The target was ribosome hibernation promoting factor from Myxococcia.

Target sequence: MNIAITFRQMETTEAVKSYATEKVAKIQKFLRQPMKAQVTLSVQKTLHFAEVEVHSGSEHFHAHEQSEDMYASIDRVIDKLERQVRETKSAERSSRKGADRASQHLLPDVED

Starting minibinder: PRNFLFSLWNAGRYTLELEGTAEEILARLEEMARRTDDPEAREMILWGIEIAQREIARQAAAAQ

All structures and outcomes here were computed predictions, not measurements.

Round 1 made F4M+R54Y in the binder. Its first-strand F4 had grazed target T6 and F7, while R54, on its second helix, formed a salt bridge with target E53. The predicted verdict was greatly reduced binding. No reliable pose emerged, leaving the cause unclear.

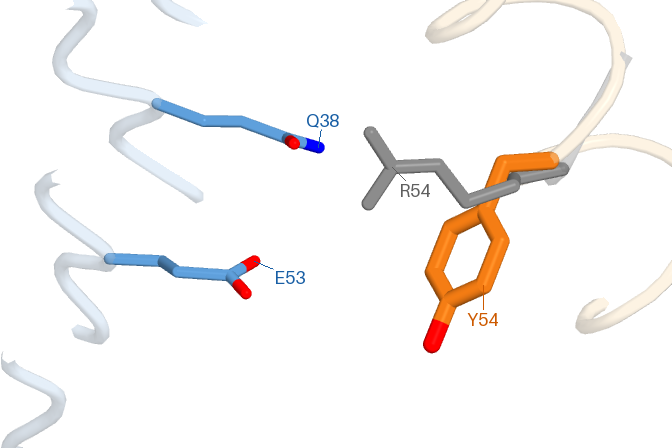
R54Y overlaid on the earlier pose near target Q38 and E53, with the old side chain gray, the new one orange and target residues blue. In every panel, a dashed line is a polar contact in that particular model; the text follows the consensus of the predictions, so the two can differ.

Round 2 evaluated W9T, replacing a first-strand tryptophan that lay against target M1. This binder was predicted to bind more weakly than the running best. T9 met target I3 through backbone and side chain, but binder W47 left target I3 and A4. Threonine may have been too small or polar here.

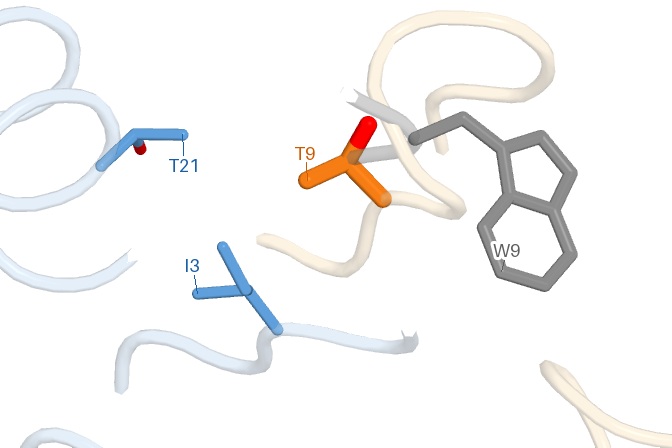
W9T beside target I3 and T21, with the old binder overlaid on the new pose.

Round 3 tried P1S at the binder's N-terminus, where proline had no lasting target contact. Modelled binding held about steady. Serine found no regular partner either, and the edit was not kept.

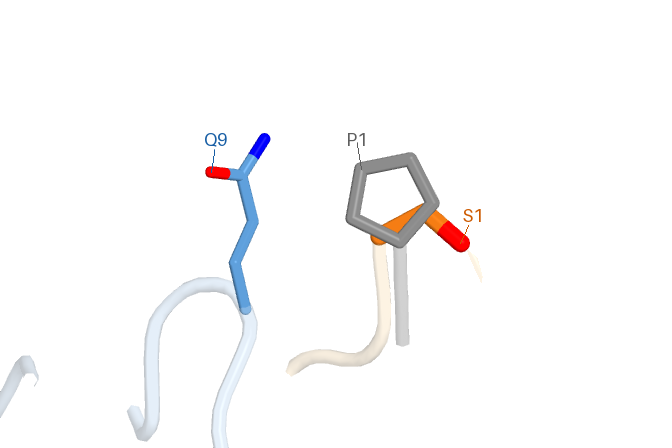
P1S near target Q9.

Round 4 paired N10H+I51F. The binder's strand residue N10 had brushed target M1, and its helix residue I51 rested on target Q38. For this binder, the pair severely hindered predicted binding. H10 hydrogen-bonded to target N2 and F51 still met Q38, so the contacts did not explain the drop.

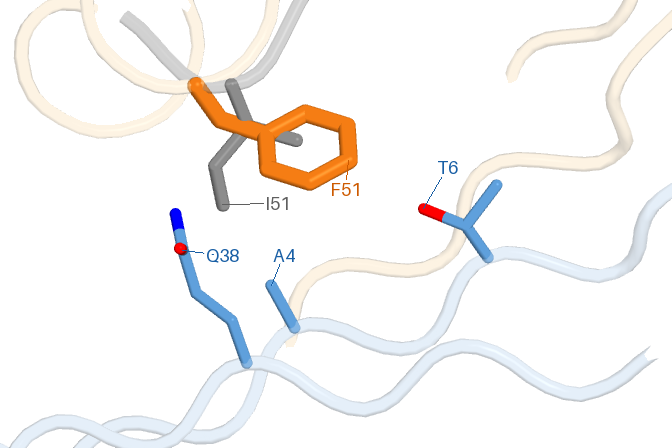
I51F with target A4, T6 and Q38.

Round 5 made F4L, where the binder's phenylalanine only skimmed target T6 and F7. With this edit, recognition of the target was expected to improve. L4 nestled against target T6 and R8, suggesting that a branched aliphatic side chain fitted better than a ring. This became the running best.

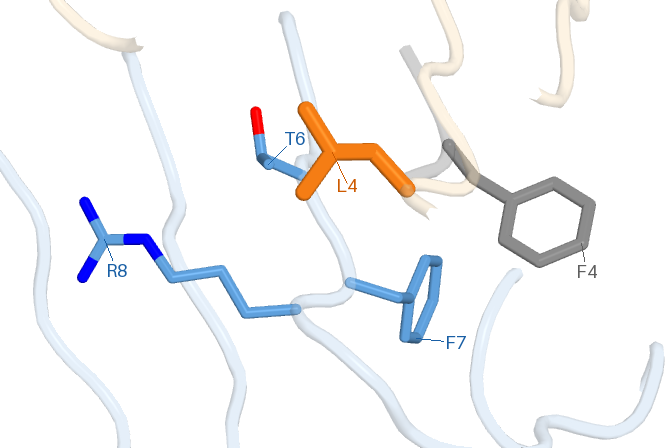
F4L with target T6, F7 and R8, the old binder overlaid on the new pose.

Round 6 made E55I, at a binder helix position salt-bridged to target R8. In silico, it sharply lowered affinity. I55 only grazed target T6, while binder R58 lost touch with target R8 and binder F6 with target A4. The acid had probably both held R8 and offset the repulsion between the arginines.

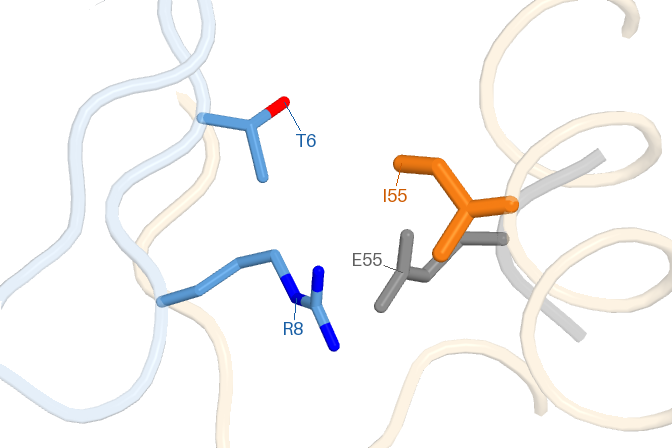
E55I with target T6 and R8.

Round 7 combined E55D+R58F. Binder E55 had paired with target R8, and binder R58 lay against that arginine despite their like charges. The computed verdict was reduced binding. D55 kept the salt bridge, but F58 scarcely reached R8. Either the shorter acid or the lost packing could have been responsible.

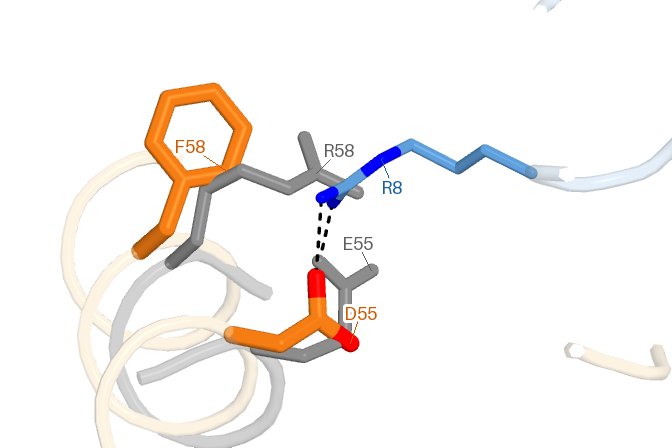
E55D+R58F around target R8.

Round 8 evaluated S7T+W9I. In the running best, binder S7 and W9 made backbone hydrogen bonds with target I5 and I3 respectively, and W9 also touched target M1, I3 and T21. This binder was predicted to bind more strongly. Both backbone bonds survived, and I9 rested on T21. Beta-branched residues favor strands and may have steadied the pairing, though neither edit was isolated. Both were carried forward.

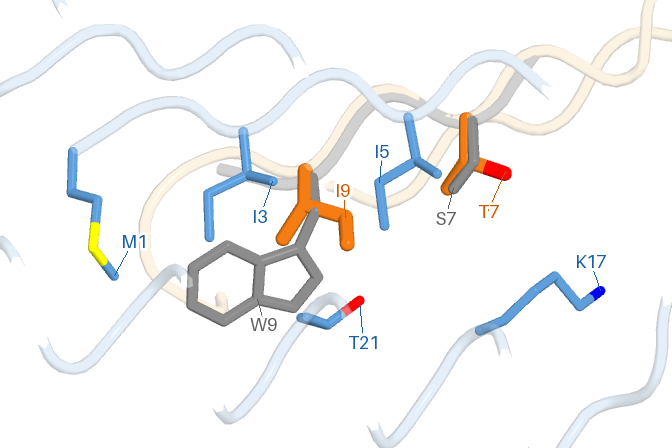
S7T+W9I with target M1, I3, I5, K17 and T21.

Round 9 tried N10H alone, where the binder's asparagine now hydrogen-bonded to target N2. Binding dropped, per the model. H10 kept that bond and added packing against N2, so the contacts offered no explanation. Histidine might have contributed to the loss in round 4 too.

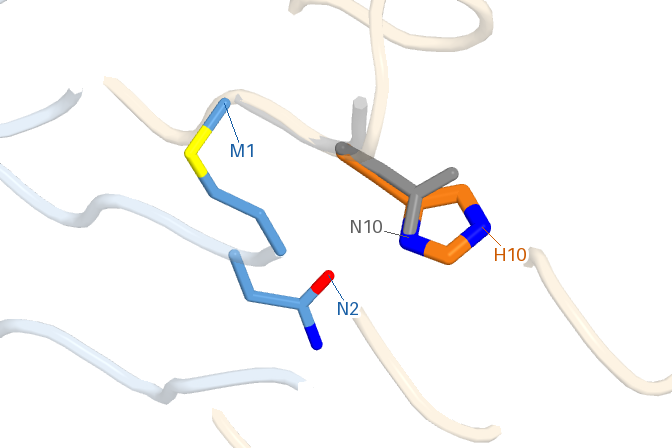
N10H with target M1 and N2.

Round 10 made P1N+T7V. The binder's P1 backbone now bonded to target Q9, and its T7 paired with the backbone of target I5. For this binder, the edits helped predicted binding. Both bonds remained, although binder F6 lost its packing against target A4. Valine, shaped like threonine but nonpolar, may have suited the hydrophobic surroundings of I5, but N1 could also have contributed. This became the running best.

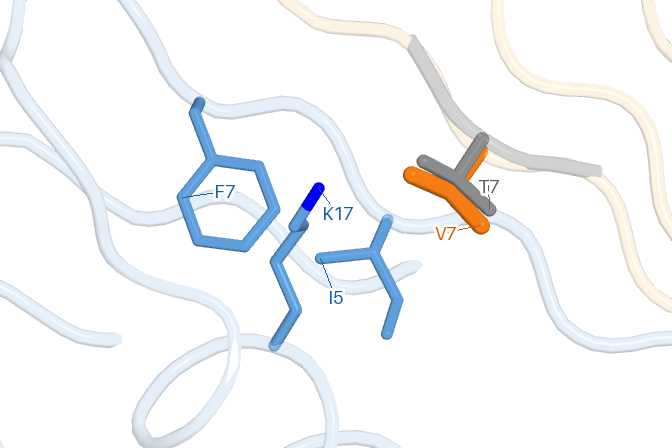
T7V with target I5, F7 and K17.

Round 11 made W47N+I51H on the binder's second helix. W47 had covered target N2, I3, A4, K36 and A37, and I51 leaned on target Q38. With these edits, recognition was expected to deteriorate badly. The complex could not be placed with confidence, plausibly because polar side chains had replaced a broad hydrophobic patch.

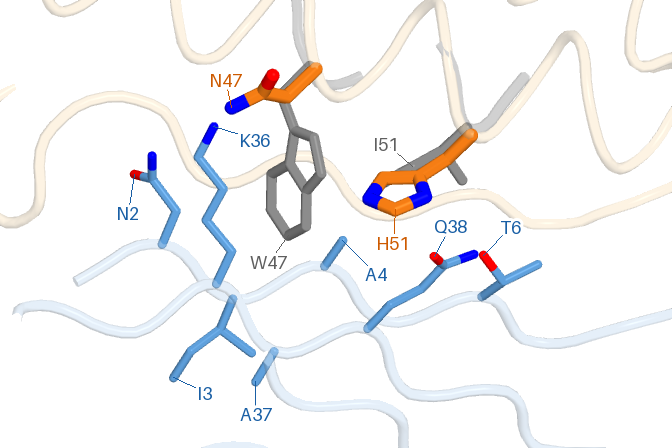
W47N+I51H overlaid on the earlier pose, with target N2, I3, A4, T6, K36, A37 and Q38.

Round 12 combined A11L+I51R. The binder's loop residue A11 had shared a backbone hydrogen bond with target M1, and its I51 contacted target Q38. In silico, affinity fell steeply. R51 gained salt bridges to target E51 and E53 and a hydrogen bond to target T40, but the pose shifted. L11 merely brushed target N2, and the binder's N-terminal bonds to target Q9 disappeared. The new charge pairs apparently could not compensate for the disturbed strand pairing.

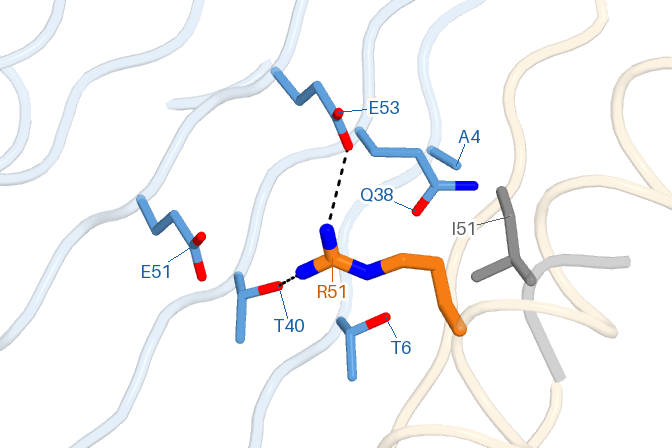
I51R with target A4, T6, Q38, T40, E51 and E53.

Round 13 made F6Y+V7A. Binder F6 had lightly touched target A4, I5 and T6, while binder V7 paired with the I5 backbone. The predicted verdict was much reduced binding. The pose moved, Y6 took over the bond to I5, and the links to target Q9 were lost. This suggested a slipped strand register, perhaps encouraged by alanine's weak strand preference.

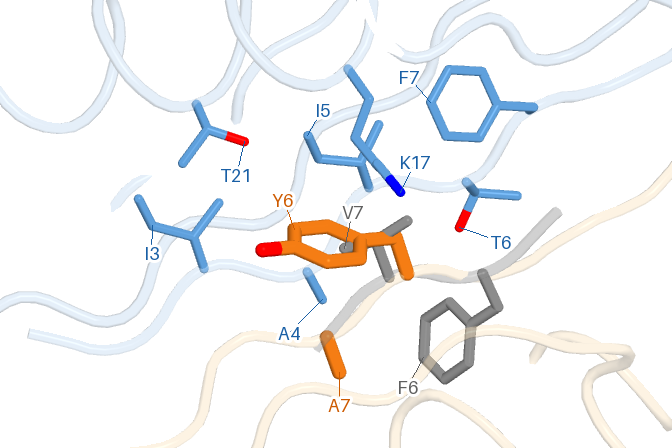
F6Y+V7A with target I3, A4, I5, T6, F7, K17 and T21.

Round 14 evaluated E43R+R58H on the binder's second helix, where E43 grazed target K36 and R58 lay against target R8. This binder was expected to bind more weakly than the running best. R43 had no stable contact, while H58 still touched R8. Placing a positive charge near K36 may have cost more than removing one near R8 saved.

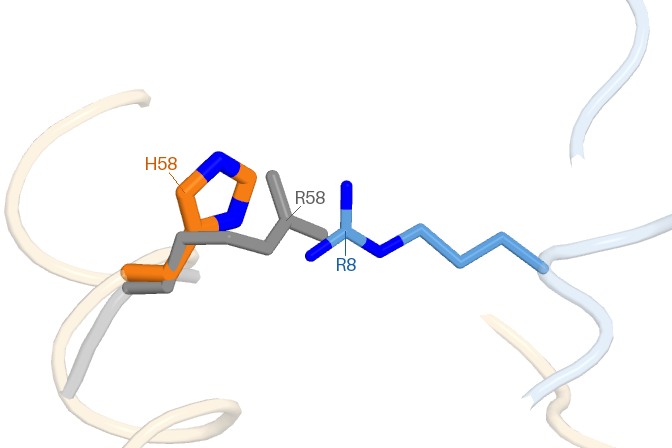
R58H beside target R8.

Round 15 tried L5K+F6W. Binder L5 had met target F7 through both backbone and side chain, and binder F6 skimmed target A4, I5 and T6. Modelled binding dropped heavily. K5 kept the F7 contacts and hydrogen-bonded to target T12, and W6 bonded to target T6, but binder N10 lost target N2. A charge beside F7 or a bulkier ring may have strained the pairing.

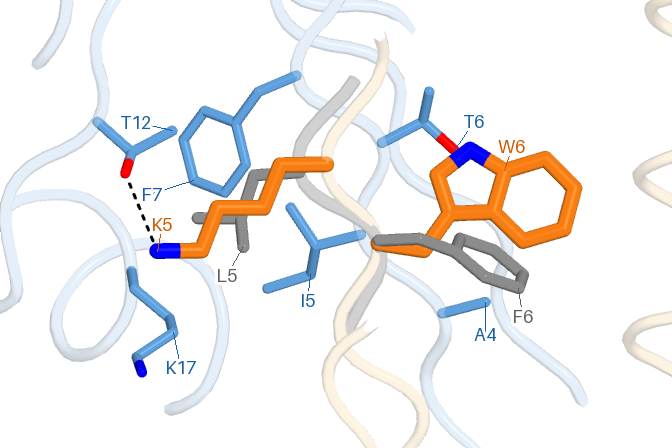
L5K+F6W with target A4, I5, T6, F7, T12 and K17.

Round 16 made R54E, where the binder's arginine hydrogen-bonded to target Q38 and formed a salt bridge with target E53. For this binder, the edit was predicted to be roughly binding-neutral. E54 lost both interactions and only brushed Q38, so they probably contributed little. The running best kept R54.

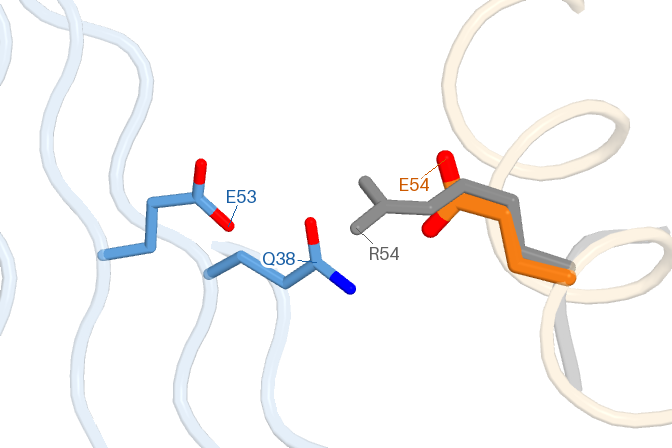
R54E with target Q38 and E53.

Round 17 paired F6I+I51H. Binder F6 had been in slight contact with target A4, I5 and T6, and binder I51 sat against target Q38. With these edits, recognition was expected to deteriorate markedly. I6 touched target T6, and H51 bonded to it while also meeting A4 and Q38, but binder W47 left target I3 and A4. Dislodging the tryptophan may have outweighed the added contacts.

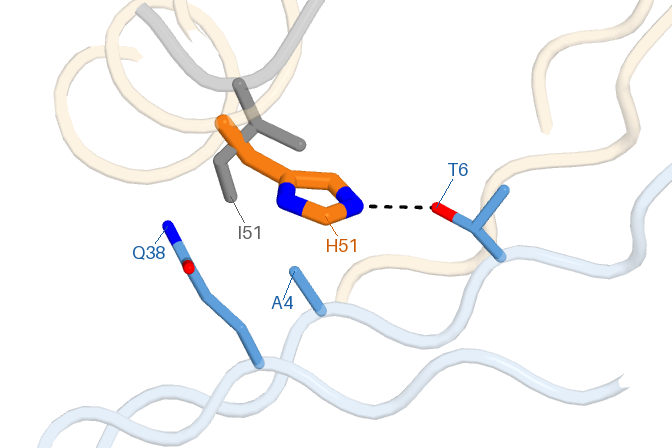
I51H with target A4, T6 and Q38.

Round 18 made L4F+L5E. Binder L4 had rested on target T6 and R8, and binder L5 paired with target F7. In silico, the edits lowered affinity. F4 made a backbone bond to target Q9 and E5 touched R8, but the leucines' contacts vanished, as did binder N1's bond to Q9. Losing that hydrophobic packing was the likely cost.

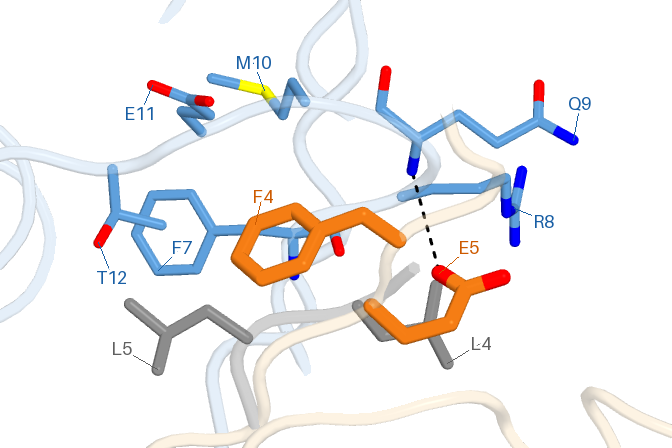
L4F+L5E with target F7, R8, Q9, M10, E11 and T12, the old binder overlaid on the new pose.

The overall best came from round 10 and differed from the start by P1N+F4L+S7V+W9I. It had a confidently modelled interface and far better predicted binding than the starting design.

Final sequence: NRNLLFVLINAGRYTLELEGTAEEILARLEEMARRTDDPEAREMILWGIEIAQREIARQAAAAQ

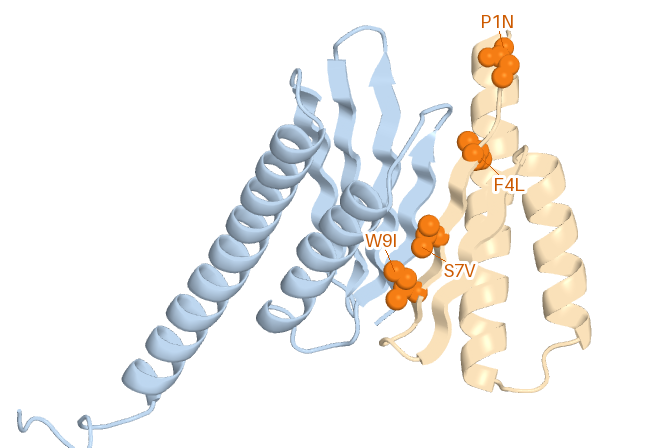
The final complex, with the target pale blue, the binder pale orange and the changed side chains as orange spheres.

The predictions favored a binder strand paired along target M1 to Q9, with backbone bonds from binder positions 1, 3, 5, 7, 9 and 11. Its preferred side chains were largely aliphatic: leucine at 4 against target T6 and R8, leucine at 5 against target F7, valine at 7 beside target I5, and isoleucine at 9 against target T21. Asparagine did better than histidine at 10.

On the binder's helix, they favored a large aromatic at 47 over target N2 to A4, K36 and A37, isoleucine at 51 against target Q38, and an acid at 55 facing target R8. Position 54 tolerated charge reversal. Every variant replacing binder F6, I51 or R58 fared worse, although each carried a second edit. The changes to avoid were those that removed the acid at 55, displaced W47 or disturbed the strand pairing, even when they offered new hydrogen bonds or salt bridges.